# Designing a minibinder against CheD

The target is the probable chemoreceptor glutamine deamidase CheD, from bacteria.

Target sequence: MEVRETHYLYPSALYASRTPTTVSTILGSCVAVCLWDKELRIGGINHYMLPLWNGNGLASPKFGNIAIEKLIERMLQLGSQKKNLVAKVFGGGEVIETKSHFHIGTRNIEMAETMLRELGIAIVAKSVGGPNGRKLEYDTDTGAVRQRMIQKTI

Starting minibinder: MKYEFDKNGNPILTPKQRKELREEALESLRTLKEQYGLDEEELKEVYKQFMFDAGFTSIAYDPFEFV

This is the structural model for those sequences.
Amino acid sequence: MEVRETHYLYPSALYASRTPTTVSTILGSCVAVCLWDKELRIGGINHYMLPLWNGNGLASPKFGNIAIEKLIERMLQLGSQKKNLVAKVFGGGEVIETKSHFHIGTRNIEMAETMLRELGIAIVAKSVGGPNGRKLEYDTDTGAVRQRMIQKTI
Amino acid sequence: MKYEFDKNGNPILTPKQRKELREEALESLRTLKEQYGLDEEELKEVYKQFMFDAGFTSIAYDPFEFV
């Protein structure tokens, strides 16, 4: 039995590989977009913190628009075709009780939904928002995502 | 970045890893302040959420502890 590759994904990073990999990540207000090519059975995932790079400063996958663009580019570099991609979207919670009107998690969710719709990539599953964090495991070869909700401790 | 994990599969962060993740969170707060004009309380709330995303799921909620 072959040893399965694993990878832990931190905020502002992304991962895609032809090697079957279980990618783990923890999400609070950040969003992960999981892309999967159903024909090649390869996948990738990002983990972005901020919804929009507006042209000021360095472009980075910490911004949702850049993270989604770069993840698609990585999938294409691995041989994927955009028409075969499906997406799953997770995170964007409000994991800290807040009195403010600024909701970073909601803004991150809206970026993914808007951009994937505009790009014509179907969101085939999602688990977004709410008061709890998430621990995800994503299998890049099957496209499967497992999640466990993380309750706040303070 | 190389990580160890606890019995629940959550990362156990070294002091170096904690510093790097805090610096990323702080830079992201500066970006949000510039983009949206957030006040100190709003920045404190967002910082706590960013630290949760970085794996600090049981940390104290004083974002200025690092200062």

Every structure and effect described here comes from comparing computer predictions, and none has been measured.

## The N-terminal loop and the two helices

Trial 1 makes two substitutions in the starting binder, the initial baseline: F to L at position 5 and E to Q at position 42. The predicted effect is neutral, and the baseline stays. Leucine takes over the loop's contact with target Y8, while glutamine in helix 2 rests against target S100 as glutamate did. Neither the ring nor the charge appears essential.

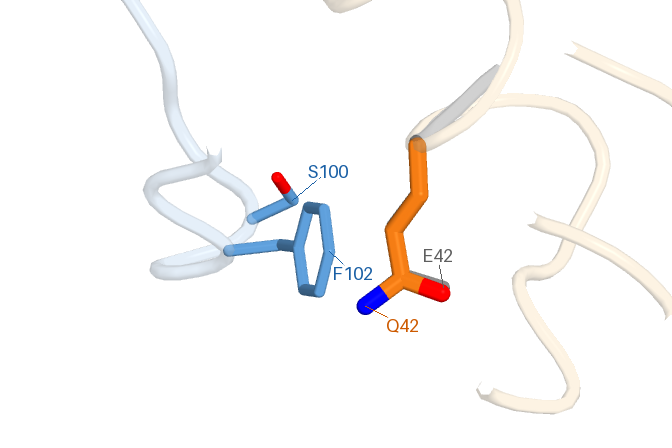
E to Q at position 42, with the old side chain in gray, the new one in orange, and target S100 and F102 in blue. These views use one predicted model apiece and draw its polar contacts as dashes; only those that persist from model to model count as bonds in the text.

In trial 2, N to W at position 8 and Y to M at position 36 weaken the modelled interaction. The loop loses a backbone hydrogen bond to target R148, and the large tryptophan only grazes target K135. In helix 1, methionine still meets target F102, though without an aromatic ring. Either change could be responsible.

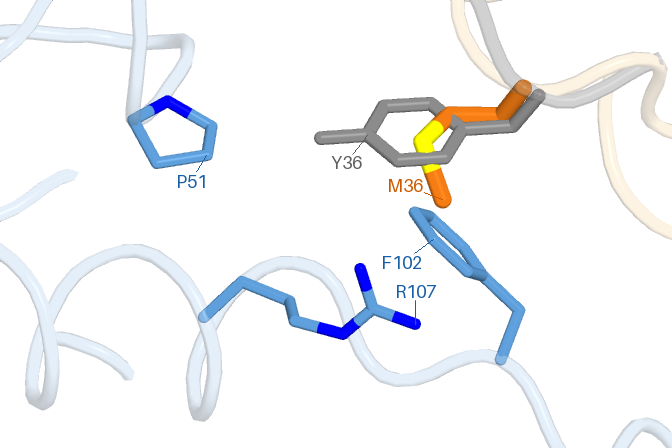
Y to M at position 36, shown with target P51, F102 and R107.

Trial 3 pairs Y to L at position 3 with Q to N at position 35. The modelled interaction is essentially unchanged, so neither is kept. Leucine preserves the loop's contact with target Y10 and also reaches target Y8. On helix 1, the shorter amide trades a hydrogen bond to the backbone of target L52 for one to target N54, plausibly an even exchange.

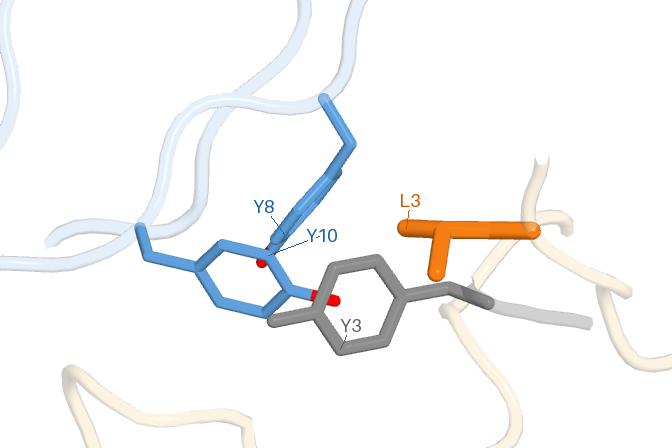
Y to L at position 3, shown with target Y8 and Y10.

With S to D at position 28 and F to Y at position 52, trial 4 has a negative predicted effect. The aspartate forms a salt bridge with target K62, and the tyrosine hydrogen-bonds to the backbone of target G133 while leaving target I26. However, the binder's N-terminal loop loses backbone hydrogen bonds to target K135 and R148, which may outweigh the new polar contacts.

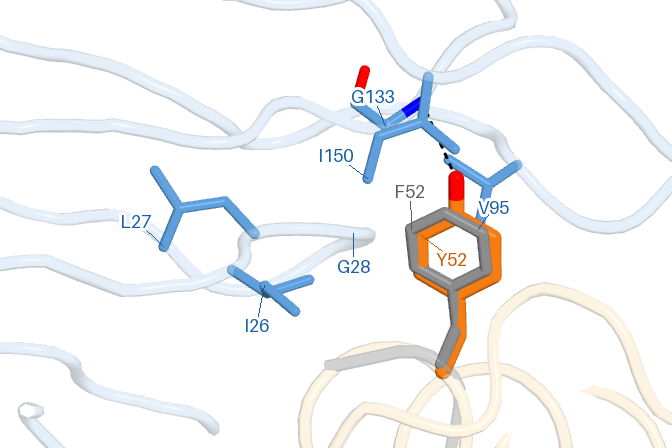
F to Y at position 52, shown with target I26, L27, G28, V95, G133 and I150.

Trial 5 introduces L to I at position 38 and Q to R at position 49, and the modelled interaction gets weaker. Isoleucine keeps the contact with target F102. Arginine gains a salt bridge to target E94 but gives up glutamine's hydrogen bond to the backbone of target V95. A charge pair may be a poor replacement for that bond, although the branched isoleucine could also contribute.

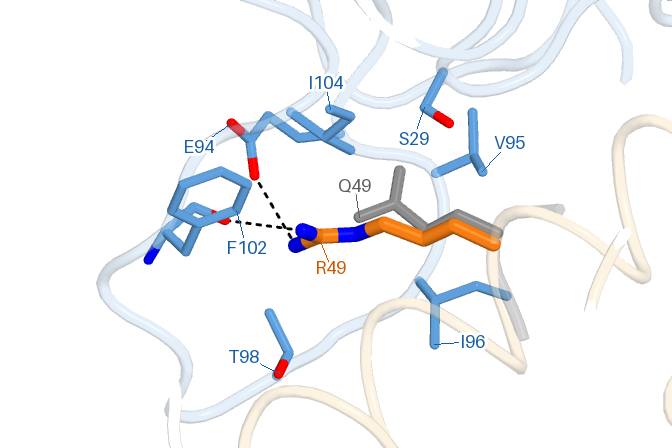
Q to R at position 49, with target residues including S29, E94, V95 and I96.

For trial 6, E to D at position 27 and E to W at position 42, the predicted effect is negative. Aspartate turns a marginal contact with target K62 into a salt bridge, and tryptophan covers target K99 as well as S100. Meanwhile binder L32 separates from target I104, and binder V46 from target F102, suggesting a cost in hydrophobic packing.

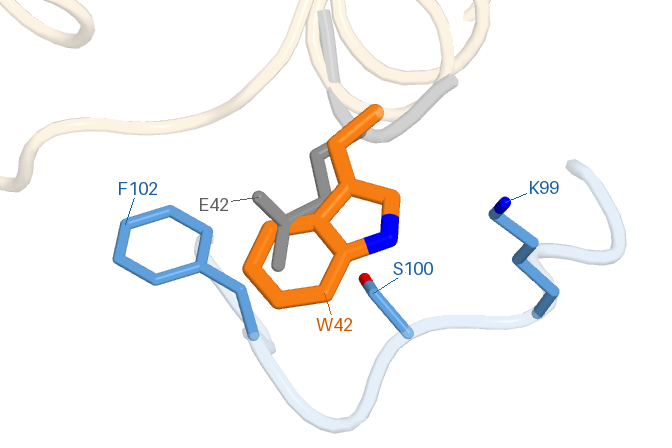
E to W at position 42, shown with target K99, S100 and F102.

Trial 7 combines Q to W at position 35 with E to Q at position 42, giving a weaker modelled interaction. Tryptophan spreads over target L52, W53, N54 and F63 but loses the hydrogen bond to the L52 backbone. Binder Q42 still touches target S100 and was tolerated in trial 1, so the tryptophan is the likelier cause despite its broader contact.

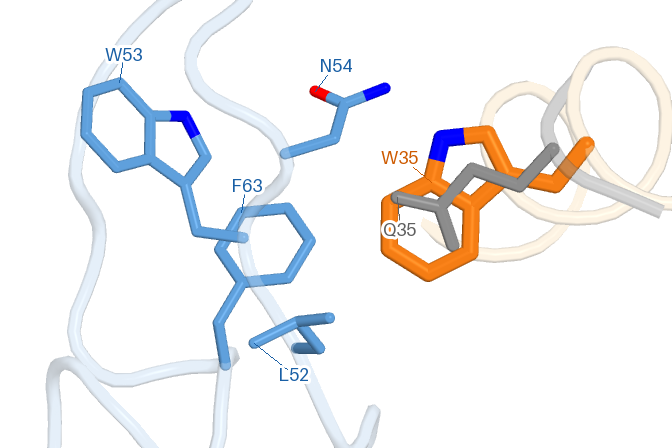
Q to W at position 35, shown with target L52, W53, N54 and F63.

## Around the target's aromatic and aliphatic patches

In trial 8, P to Y at position 11 and S to F at position 28 have a strongly negative predicted effect. In the baseline, the proline nestles against target Y8, Y10 and I26, and the serine lies against target L50. The variant cannot be placed reliably on the target. Crowding by either new ring is plausible, but there are no dependable contacts to confirm it.

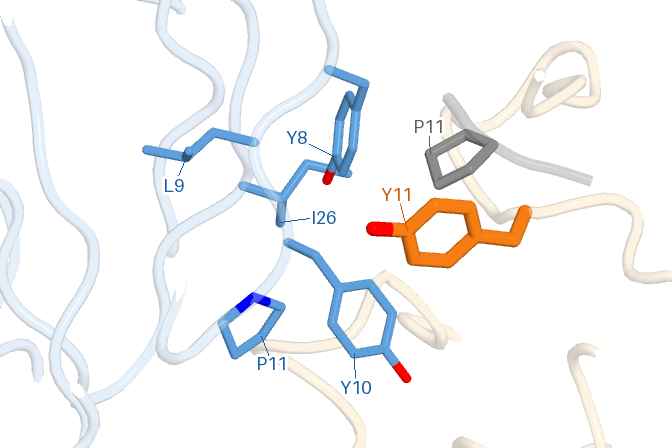
P to Y at position 11, shown with target Y8, L9, Y10, P11 and I26.

Trial 9 changes P to L at position 11 and L to K at position 32. The modelled interaction gets much weaker, and the binder's placement is again uncertain. Binder L32 normally sits among target L50, F102 and I104, a nonpolar setting likely to disfavor a charge. Removing the proline may also loosen the loop, and the two effects cannot be separated.

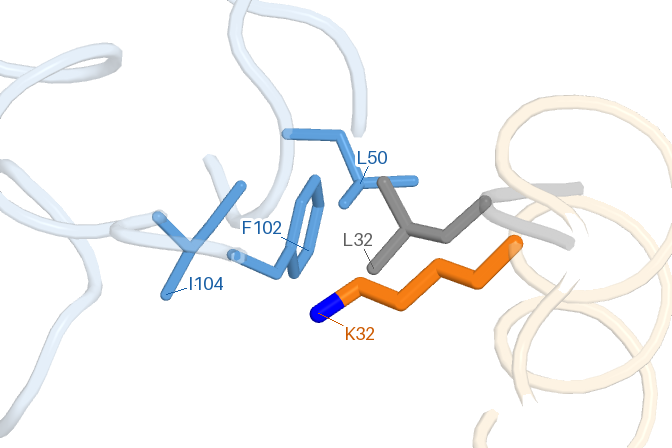
L to K at position 32, shown with target L50, F102 and I104.

The substitutions in trial 10, F to L at position 50 and Y to F at position 61, make the modelled interaction weaker. Binder F50 lies against target M49 and L50, whereas the smaller leucine only brushes M49. A new contact between binder F61 and target I154 apparently does not compensate.

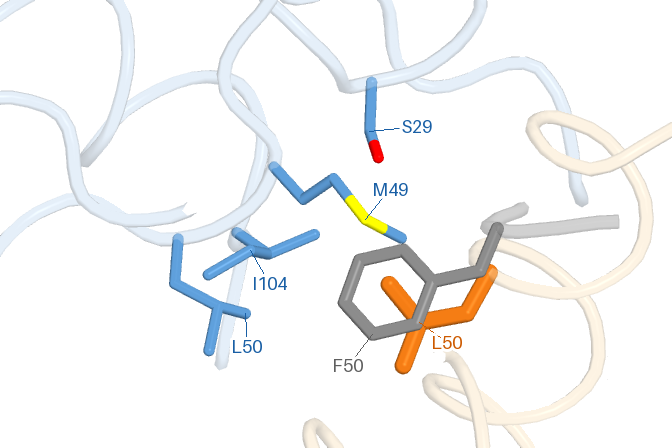
F to L at position 50, shown with target S29, M49, L50 and I104.

Trial 11 brings V to I at position 46 and G to N at position 55. The modelled interaction gets stronger, and both enter the baseline. Isoleucine meets the same target residues as valine, F102 and I104, and its extra carbon may fill the space better. Asparagine settles against target I26, which glycine hardly reached. Binder N8 and N10 also gain hydrogen bonds to target K135, while N8 loses its bond to target R148. Neither substitution can be credited alone.

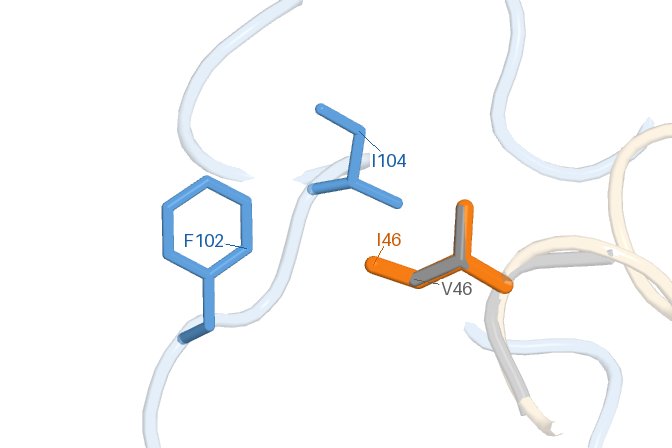
V to I at position 46, shown with target F102 and I104.

## The loops near target K135 and R148

Trial 12 applies N to D at position 10 and F to W at position 64. The predicted effect is neutral against the new baseline, which is retained. A hydrogen bond to target K135 becomes a salt bridge. Tryptophan lies across target K135, E137 and R146 to R148, where phenylalanine only skimmed Q147 and R148. The contacts do not explain why this brings no gain.

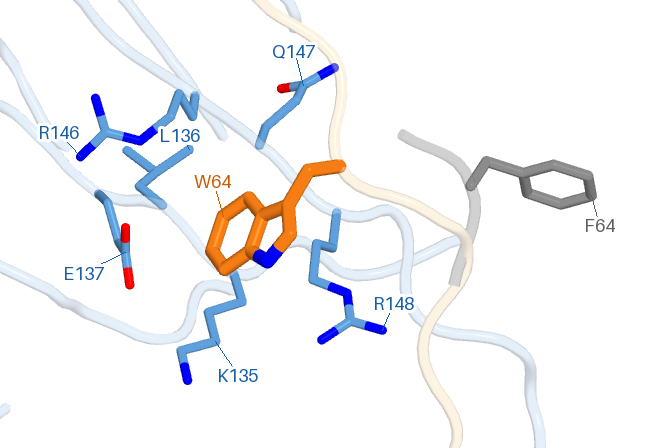
F to W at position 64, with the old binder laid onto the new pose, beside target K135 to E137 and R146 to R148.

In trial 13, N to D at position 10 returns alongside P to G at position 63. The modelled interaction holds about level, and neither is adopted. The salt bridge to target K135 forms again, while glycine gives up proline's faint contact with target R148. Together with trial 12, this suggests that a charge at position 10 offers little over a neutral hydrogen bond.

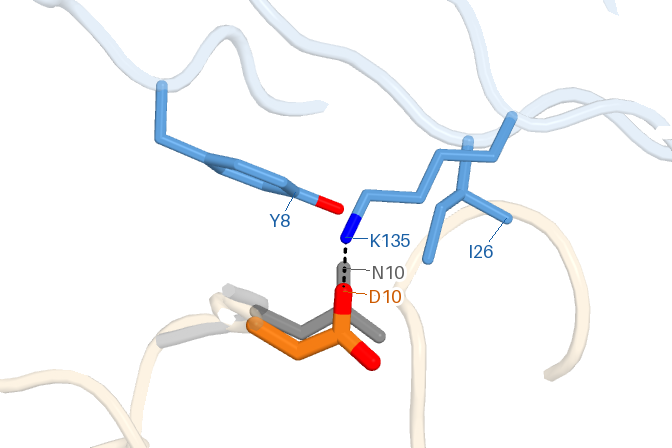
N to D at position 10, shown with target Y8, I26 and K135.

## The helices against target M49 and the G28 loop

Trial 14 makes F to M at position 50 and A to Q at position 60, with a large negative predicted effect. Methionine keeps only glancing contact with target M49 and L50, and binder F52 and D53 both lose touch with target L27. Binder Q60 gains a backbone hydrogen bond with target Q151. As in trial 10, removing the ring may unsettle helix 2, though neither trial isolates that change.

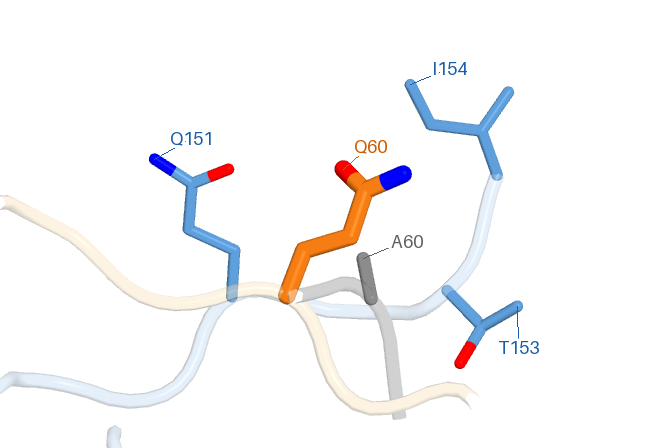
A to Q at position 60, shown with target Q151, T153 and I154.

For trial 15, E to L at position 24 and F to V at position 52, the predicted effect is positive, and both are carried forward. Leucine gives up a salt bridge with target K62 but adds target P11 and S12 to its contact with M49, suggesting that this patch suits a nonpolar side chain. Valine retains only target G28 and V95 from phenylalanine's broad footprint. Elsewhere, binder Q17 gains a hydrogen bond to target Y10. The valine may help or may simply be tolerated.

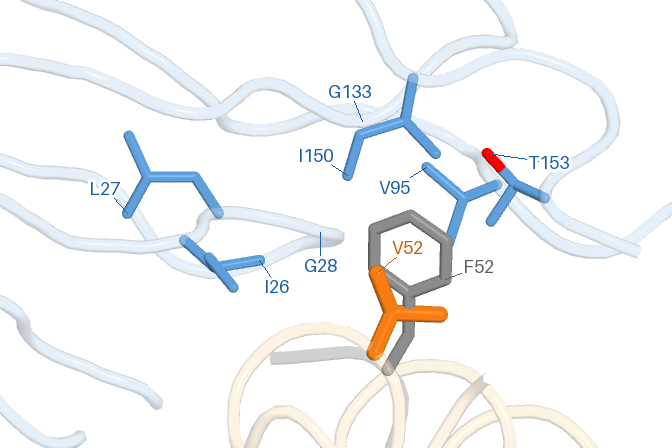
F to V at position 52, with target residues including I26, L27, G28, V95 and I150.

Trial 16 changes L to Y at position 32 and L to S at position 38, and the modelled interaction becomes far weaker. Tyrosine keeps leucine's partners, target L50, F102 and I104, but may be too large or polar for them. Serine loses the contact with target F102. Both alter the same hydrophobic patch, which could account for the size of the drop.

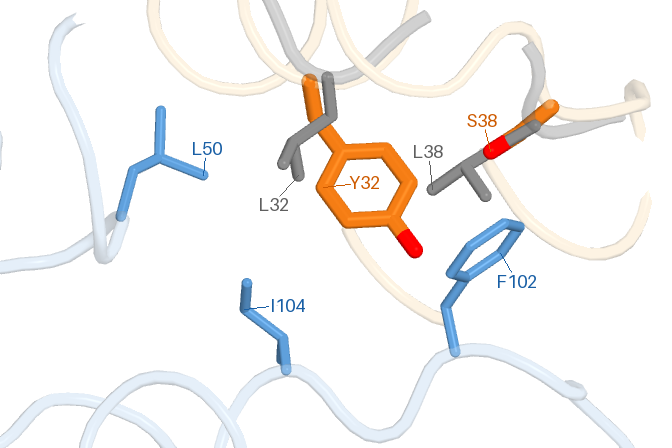
L to Y at position 32 and L to S at position 38, shown with target L50, F102 and I104.

In trial 17, A to I at position 25 and T to D at position 31 have no clear predicted effect, leaving the baseline as it is. Isoleucine, like alanine, scarcely reaches target M49. Aspartate stays against target L50 and exchanges contact with target F63 for a salt bridge to target K62, perhaps a balanced trade.

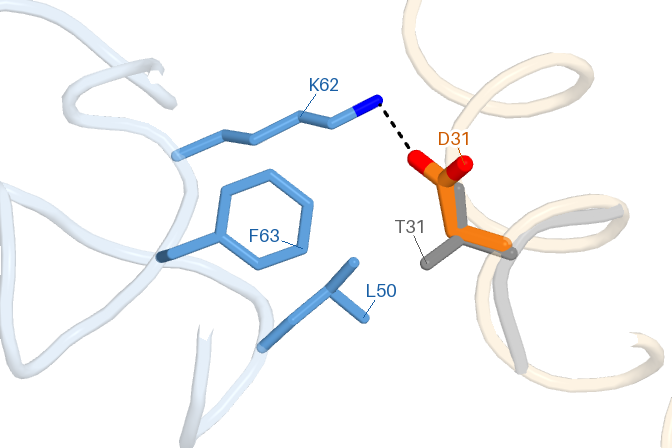
T to D at position 31, shown with target L50, K62 and F63.

Trial 18 introduces S to W at position 28 and D to W at position 53. The modelled interaction weakens sharply, and no trustworthy arrangement of the complex emerges. In the baseline, binder D53 hydrogen-bonds to the backbone of target G28, S29 and C30, a role suited to a compact carboxylate. Tryptophan is unlikely to reproduce it, and the other new ring may crowd target L50, where serine sat.

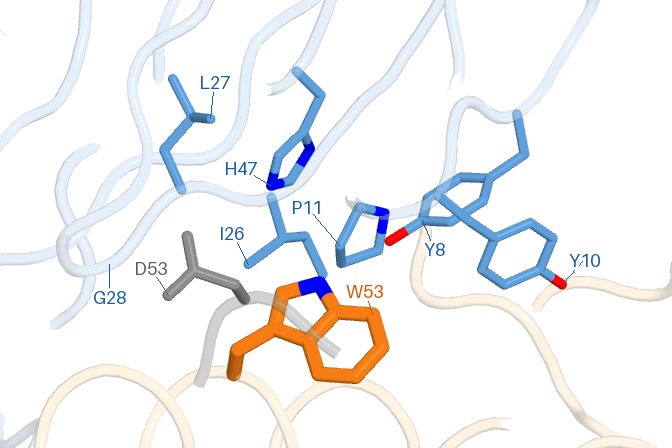
D to W at position 53, with the variant laid onto the earlier design's pose, beside target residues including I26, L27, G28 and H47.

## The interface as a whole

The best design is the baseline from trial 15, whose modelled interaction is far stronger than that of the starting binder. It carries E to L at position 24, V to I at position 46, F to V at position 52 and G to N at position 55.

Final sequence: MKYEFDKNGNPILTPKQRKELRELALESLRTLKEQYGLDEEELKEIYKQFMVDANFTSIAYDPFEFV

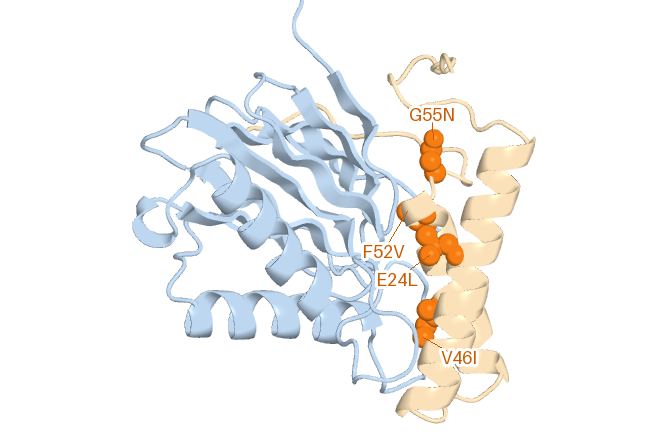
The final complex, with the target in pale blue, the binder in pale orange, and side chains that differ from the start as orange spheres.

The predictions favor a binder that covers target L50, F102 and I104 with aliphatic side chains, here L32, L38 and I46. They also favor an aromatic ring at binder position 50 and, as part of a paired change, leucine at 24, both against target M49. Valine is enough at 52, and asparagine at 55 reaches target I26. Proline at 11 and a small, neutral residue at 28 appear worth preserving.

The favored polar contacts often involve the target's backbone: binder D53 meets the G28 to C30 loop, binder Q49 meets V95, and binder Q35 meets L52. In the final model, binder N8 and N10 hold target K135, and the binder's tail forms backbone hydrogen bonds from A60, D62, E65 and V67 along target V145 to Q151.

Because the substitutions come in pairs, lessons about single positions remain inferences. With that limit, the predictions argue against rings at binder position 28, lysine or tyrosine at 32, tryptophan at 35, and replacing P11, L38, F50 or D53. No trial that adds a salt bridge or a tryptophan strengthens the modelled interaction. The predictions instead favor well-fitted nonpolar side chains, with the hydrogen bonds to the target's G28 loop and V95 left intact.